A minibinder against flatworm complement component 1 Q subcomponent-binding protein

A leucine on one of the target's helices stood out at this site, an oily side chain on a surface rich in aspartate and glutamate. The target was the mitochondrial complement component 1 Q subcomponent-binding protein from Platyhelminthes, and the binder was a helical protein of 91 residues.

Target sequence: MSKLASLFLRGSRLAFTNARTASSRLISSHKQCNAINYCAVATRTYSSQIDRKFNQVLTNEIKQEKENSFTCNPPAGFQVAKREGCEFVLRKEYSDGVCVDIEFNLAGSVSPGSAEDEDVASSDRKPEEDIPLEARPDLRIKLTKPSGRAVIFNCSLPSREVEQQLATEEENNLPTYSVDSVEMERNPGYFVYTDLFDDNMYEHTMQLLMERGLNADFQQELQDFCTSEEHKLYLSFLDEFQAYCKE

Starting binder sequence: SEEKKEFLKALRRLKRALMNVLKGIKAGDAEAAFEFFIEAEAVFDEKAAAYKEKVKGSKDELDAVKDKVKRVKKIVNRAKRKYERYLRRKQ

Computed backbone of the complex, before any changes:
Amino acid sequence: MSKLASLFLRGSRLAFTNARTASSRLISSHKQCNAINYCAVATRTYSSQIDRKFNQVLTNEIKQEKENSFTCNPPAGFQVAKREGCEFVLRKEYSDGVCVDIEFNLAGSVSPGSAEDEDVASSDRKPEEDIPLEARPDLRIKLTKPSGRAVIFNCSLPSREVEQQLATEEENNLPTYSVDSVEMERNPGYFVYTDLFDDNMYEHTMQLLMERGLNADFQQELQDFCTSEEHKLYLSFLDEFQAYCKE
Amino acid sequence: SEEKKEFLKALRRLKRALMNVLKGIKAGDAEAAFEFFIEAEAVFDEKAAAYKEKVKGSKDELDAVKDKVKRVKKIVNRAKRKYERYLRRKQ
Repeated sequence: MSKLASLFLRGSRLAFTNARTASSRLISSHKQCNAINYCAVATRTYSSQIDRKFNQVLTNEIKQEKENSFTCNPPAGFQVAKREGCEFVLRKEYSDGVCVDIEFNLAGSVSPGSAEDEDVASSDRKPEEDIPLEARPDLRIKLTKPSGRAVIFNCSLPSREVEQQLATEEENNLPTYSVDSVEMERNPGYFVYTDLFDDNMYEHTMQLLMERGLNADFQQELQDFCTSEEHKLYLSFLDEFQAYCKE
Repeated sequence: SEEKKEFLKALRRLKRALMNVLKGIKAGDAEAAFEFFIEAEAVFDEKAAAYKEKVKGSKDELDAVKDKVKRVKKIVNRAKRKYERYLRRKQ
């Protein structure tokens, strides 16, 4: 997916975070700036009027989003080893020399609801509450032994609905993420889909990850951290757009 | 019970297969994942039937299993509809 696709998904966030009280913010539109030549003054005046109105719309959106903001630390024991735009690496080092890296990209990590567009006709009603936007990026988890040998697990986080409806009563704090494929760092480009794993092999794959603390508590803390950081990216976007409108 | 354990194992496998189908649809490459999803559903249905039979002497337990299966199958059927749309778009 490109970064432009991620921006499209951000548009859906505006609709979602816009509960019932928020109007369609972008309906105050933009409607009459058609074909202007040589009317630099009129163009500047028109742009200034639209910029001012849009600035007011953005001010209200920023205020609303700041009231919803929260700060989360990374999962216990992890440090942010990389934060470059939307790209993150979280790192935890164990006393036995094993290193855990969690790599993810927040672009496109907030879905407008995995079932939004085609499942509106579903008989399921949302009985009581709005579903909050959550960031649930794919995860690339790398476990590195002291020798430098590393295994990489490409993982997916389930949507809230899938997580809730397909929940199992499992002991041992079992996470709900799935491992989609496994690869060895020394064999780049070659990976094995876990669909080829029998149950015993998949179970031991999960045990390997859980042994390093990648359990349900970790998953919840990670999802909270990703949601908080994605919200900061969204606020930064709003601030930049507002700065554009003020110039 | 063994039937409960097998039911829960089948459910976890079905969840994984479902997530793979949905991811494959977004990536434009879902056909292999859908095959495993259908196989995982078949096993889930079999283990669910066995678990229901095991607990049918307890109305409360049977109703709980039936309700869980109903909710799961709704999500499964939604994924199947998404896959059907994906196939049409790929044409």

Every structure and outcome here was predicted by computer, and none was measured. In the starting model, binder helix 1 ran past that leucine, the target's Leu166, and across Ser156 and Ser178. Helix 2 touched the target's Asp195, and helix 3 lay against its Glu161, Gln165 and an acidic loop. Residues numbered above 100 are always the target's, and the rest are the binder's. Each variant was made from the best design so far and compared with it.

1. L18R was predicted to be very unfavorable for binding. The binder's Leu18 had rested against the target's Val162, and with arginine there the binder could not be placed reliably. A long, charged side chain probably suited that small hydrophobic contact poorly, and the starting design was retained.

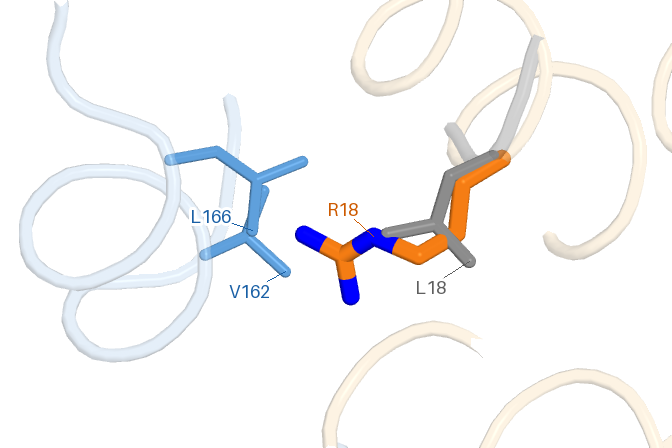
L18R laid onto the earlier design's pose, with the old side chain in gray, the new one in orange, and target Val162 and Leu166 in blue. Only one of the repeated predictions is pictured each time, with dashes for its possible hydrogen bonds; the text counts only contacts that most of the models share.

2. L11M with R85K greatly weakened predicted binding. Binder Leu11 had leaned on the target's Leu166 and Thr168, while Arg85 had formed a salt bridge with Glu118. Both replacements were chemically conservative, yet the variant had no dependable pose, and the loss could not be assigned to either one.

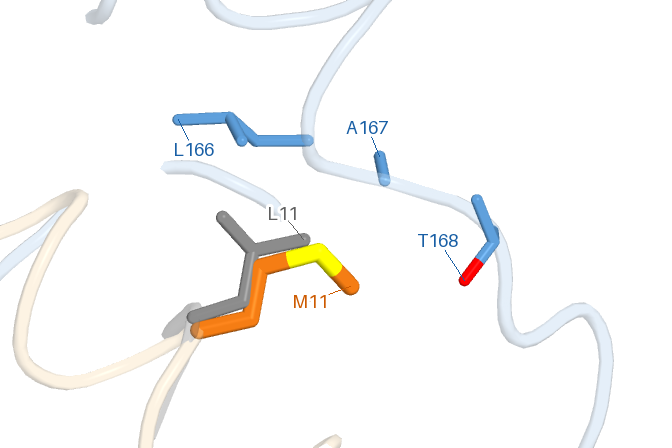
L11M beside target Leu166, Ala167 and Thr168.

3. K9N left the modelled complex about as stable as before. Binder Lys9 had only grazed the target's Asp199 and Glu203, whereas asparagine lay against Asp199 and hydrogen-bonded to it. Elsewhere, binder Arg81 lost its salt bridge to Asp119, which may have offset the gain. The replacement was not kept.

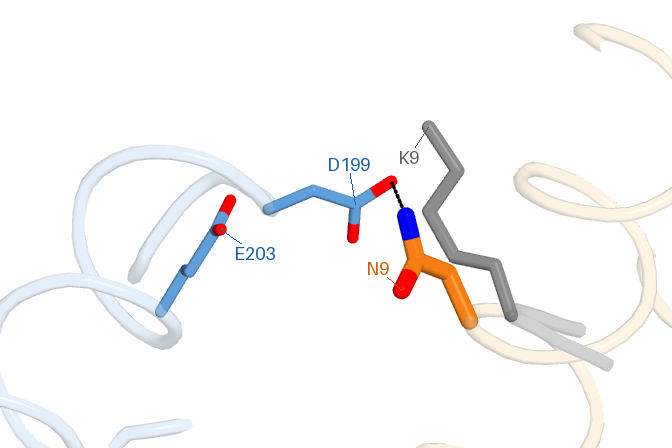
K9N with target Asp199 and Glu203.

4. The sequence containing M19N and I75L was predicted to bind far more loosely. Binder Met19 had covered the target's Ser156, Leu157, Pro158 and Ser178, and Ile75 had sat against Glu161, Gln165 and Leu166. Two packing sites changed at once, and no trustworthy structure emerged to separate their effects.

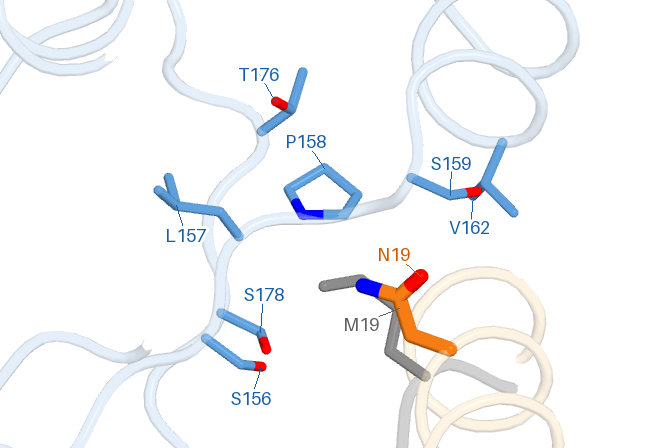
M19N among target Ser156, Leu157, Pro158 and Ser178.

5. R16D was strongly unfavorable for computed binding. Binder Arg16 had lain against the target's Ser178 and Tyr202, and the variant's placement was uncertain. Aspartate was probably too short to preserve that packing, and it brought negative charge toward an already acidic surface.

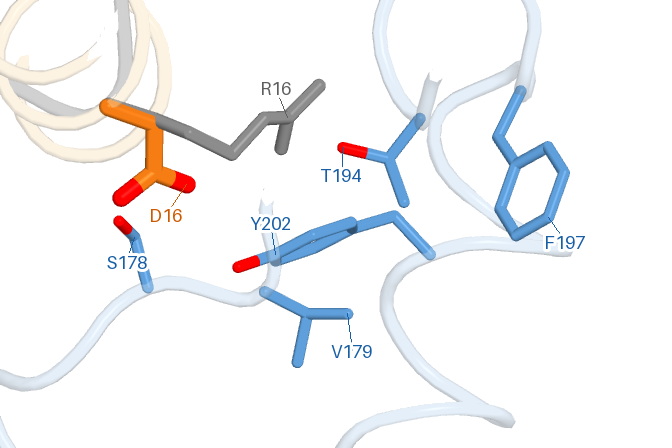
R16D laid onto the earlier design's pose, near target Ser178, Thr194 and Tyr202.

6. L18I with K74R weakened predicted binding. Binder Leu18 had contacted the target's Val162, and Lys74 had paired with Asp124. The replacements preserved hydrophobicity and charge, respectively, so side-chain shape may have mattered, but the pose was too uncertain to say where. The starting sequence remained the best design so far.

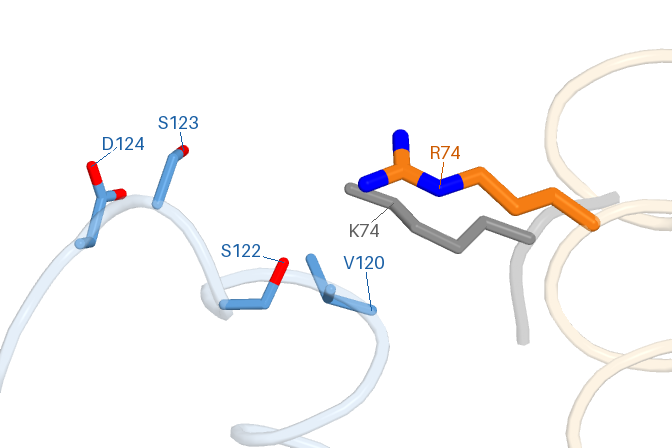
K74R beside target Ser122, Ser123 and Asp124.

7. A17M stabilized the modelled complex. Binder Ala17 had made no lasting contact, whereas methionine reached the target's Asp195 and packed against it. The longer side chain presumably covered surface that alanine had left open, enough to outweigh a lost salt bridge between binder Lys4 and target Glu169. A17M was carried forward.

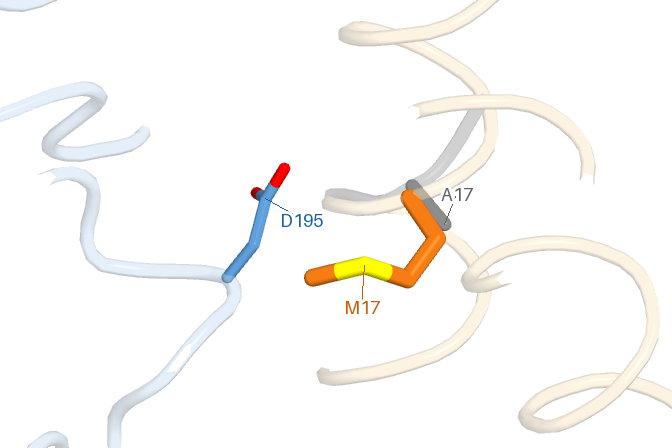
A17M next to target Asp195.

8. The sequence containing K15L was predicted to bind much more tightly. Binder Lys15 had lain on the target's Val162 and Leu166 while hydrogen-bonding to the backbone of Thr176. Leucine gave up that bond, kept both hydrophobic neighbors and added Gln165. It probably covered the patch without the cost of partly burying a charge. Nearby, binder Arg12 gained Leu166 and Leu174 and Met19 gained Val162, while Leu8 and Leu11 lost their packing. K15L joined A17M in the best design so far.

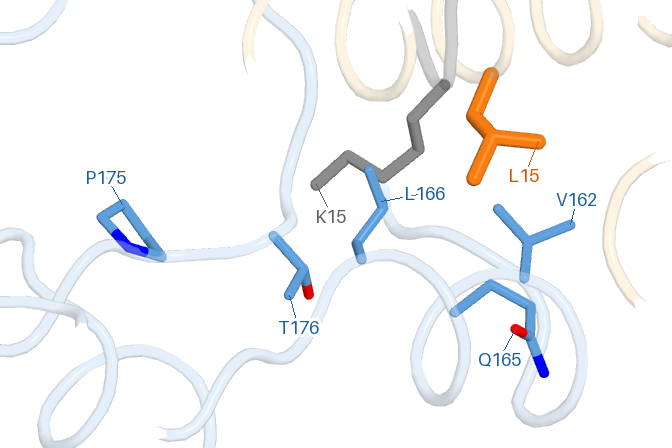
K15L with target Val162, Gln165, Leu166 and Thr176.

9. F36R was about neutral for predicted binding. Binder Phe36, on helix 2, had rested on the target's Asp195, and arginine kept that contact while adding a salt bridge. Binder Arg81 also paired with Asp119, while Lys9 parted from Glu203. Surface ion pairs often repay little more than the cost of displacing water, which may explain the result. Phenylalanine stayed.

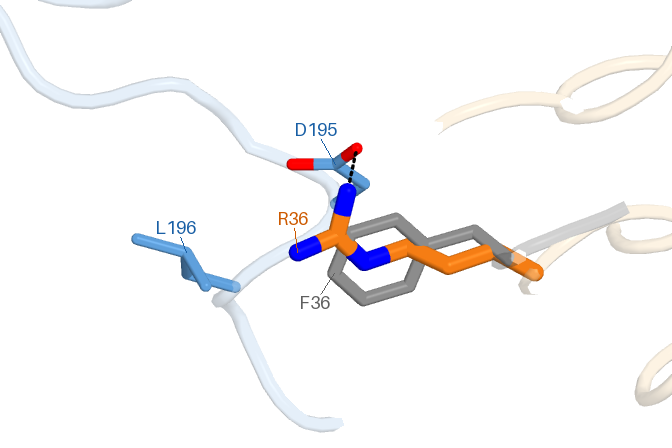
F36R beside target Asp195 and Leu196.

10. K68I with K82A sharply weakened computed binding. Binder Lys68 had packed against the target's Gln165 and hydrogen-bonded to its backbone and side chain, whereas Lys82 had merely brushed Asp117. Neither new residue held a steady contact. Losing the Lys68 bonds seemed the likelier cause, although neither replacement was tested alone and both removed positive charge.

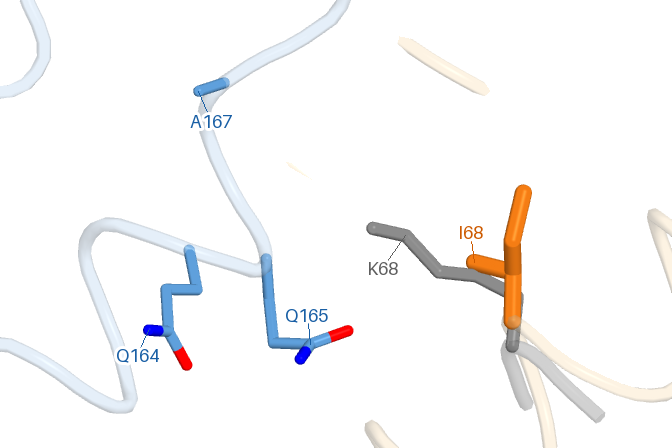
K68I near target Gln164, Gln165 and Ala167.

11. R13K with R71H left the predicted stability of the complex essentially unchanged. Binder position 13 traded a hydrogen bond to the backbone of the target's Asp195 for a salt bridge with Asp199. Histidine at 71 scarcely reached Gln165, where arginine had packed. The effects may have been small or may have cancelled, and neither replacement was kept.

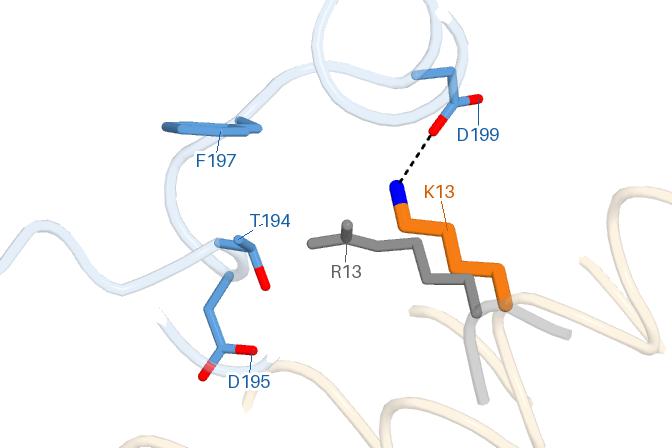
R13K with target Asp195 and Asp199.

12. The sequence containing L8W and N20R bound more tightly in the prediction. Binder Leu8 had no longer held a steady contact, and the larger tryptophan reached the target's Thr168. Asn20 had hydrogen-bonded to Asp195, whereas arginine formed a salt bridge with it and lay along Asp180 and Tyr193, a plausible fit for a long cation among acidic and aromatic groups. Binder Lys9 lost its pairing with Glu203. Both replacements were carried forward, with their separate contributions unknown.

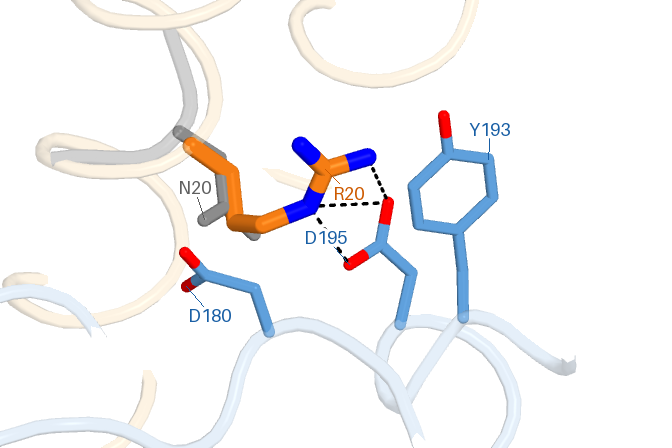
N20R among target Asp180, Tyr193 and Asp195.

13. M19S was roughly neutral for modelled binding. Binder Met19 had covered the target's Ser156, Pro158 and Ser178, and serine made only glancing contacts. Binder Trp8 gained Leu166 as Leu15 lost Gln165. Methionine's packing therefore appeared dispensable, at least in this background, but serine offered no advantage and was not adopted.

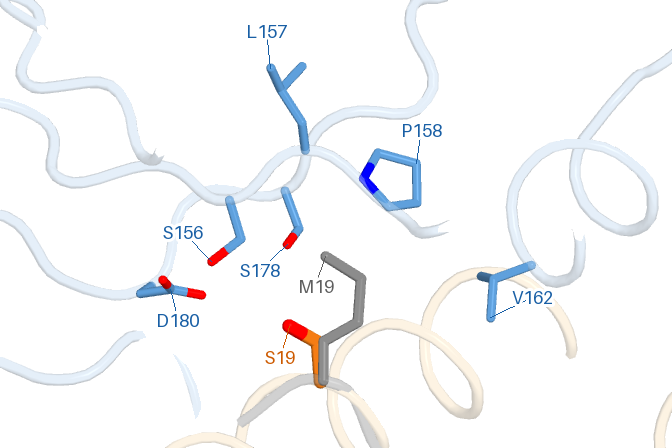
M19S near target Ser156, Pro158, Ser178 and Asp180.

14. R16V greatly weakened predicted binding. Binder Arg16 had packed against the target's Ser178 and Tyr202 and hydrogen-bonded to the backbone and side chain of Thr194. Valine kept only Ser178, and the binder shifted. Its Met17 left Asp195 and its Arg20 lost packing against Asp180 and Tyr193, and new salt bridges from Lys9 to Asp199 and Arg20 to Asp180 did not compensate. Arginine's reach apparently helped seat this part of helix 1.

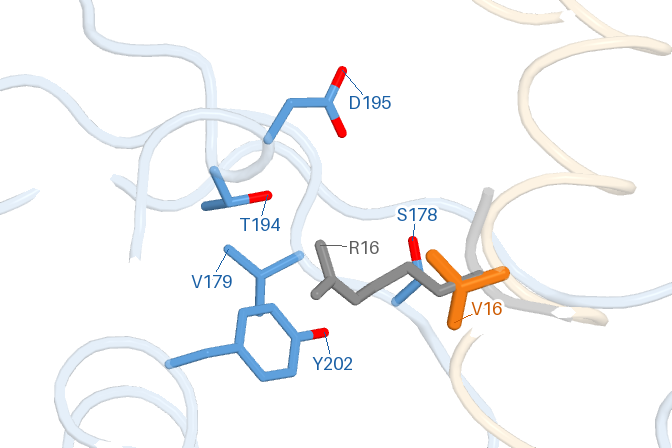
R16V with target Ser178, Thr194, Asp195 and Tyr202.

15. M19D destabilized the computed complex. In place of methionine's packing, aspartate hydrogen-bonded to the target's Ser156 but sat close to Asp180, and binder Leu15 lost Gln165. Serine had given up similar packing without penalty, so repulsion between the carboxylates was the more likely explanation.

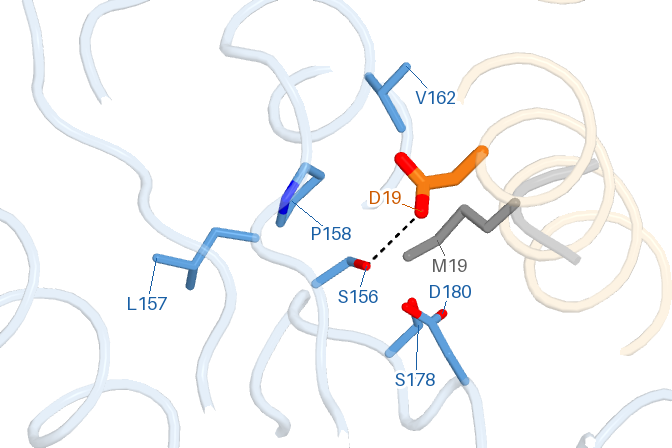
M19D beside target Ser156, Ser178 and Asp180.

16. The sequence containing R16Q was predicted to bind more loosely. Glutamine still lay against the target's Tyr202 but lost arginine's contact with Ser178 and its hydrogen bonds to Thr194. Reaching the tyrosine may explain why the penalty was milder than with valine. Arg16 stayed in the binder.

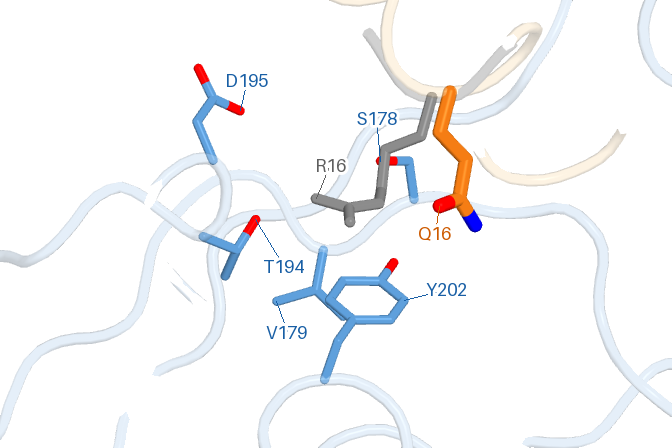
R16Q near target Ser178, Thr194 and Tyr202.

The best design overall was variant 12, which carried L8W, K15L, A17M and N20R. It was predicted to bind far better than the starting design, and its interface was modelled with confidence.

Final binder sequence: SEEKKEFWKALRRLLRMLMRVLKGIKAGDAEAAFEFFIEAEAVFDEKAAAYKEKVKGSKDELDAVKDKVKRVKKIVNRAKRKYERYLRRKQ

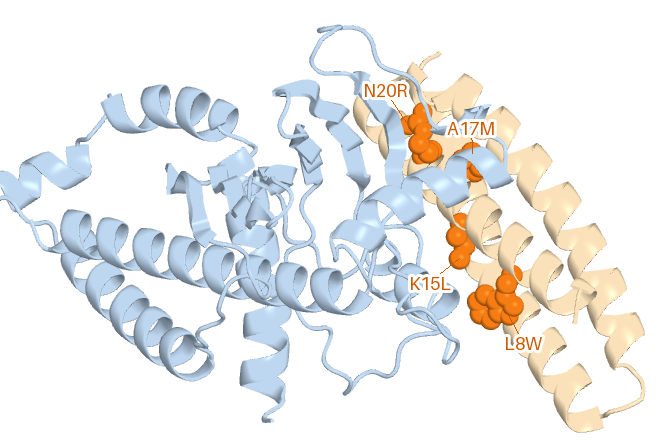
The whole final complex, with the target in pale blue, the binder in pale orange and the side chains that differ from the start as orange spheres.

The predictions favored a binder whose first helix matched two kinds of target surface. Over the hydrophobic patch at Val162 and Leu166, they strongly preferred leucine to lysine at binder position 15 and supported keeping Leu18. Over the polar, acidic surface they favored long side chains, above all Arg16 reaching Thr194 and Tyr202, and also Met17 against Asp195. Arg20 beside Asp180 and Asp195 and Trp8 on Thr168 were favored as a pair. On helix 3, Lys68 seemed worth keeping as a hydrogen-bond donor to the target's Gln165, though that evidence came from a double replacement.

Binder positions 9, 13, 36 and 71 tolerated the replacements tried, and position 19 accepted serine. The predictions argued against putting arginine at 18, shortening the side chain at 16, or placing an acid at 19 beside the target's Asp180. Even on this acidic site, an added salt bridge did not reliably improve predicted binding, whereas every improved variant gained packing.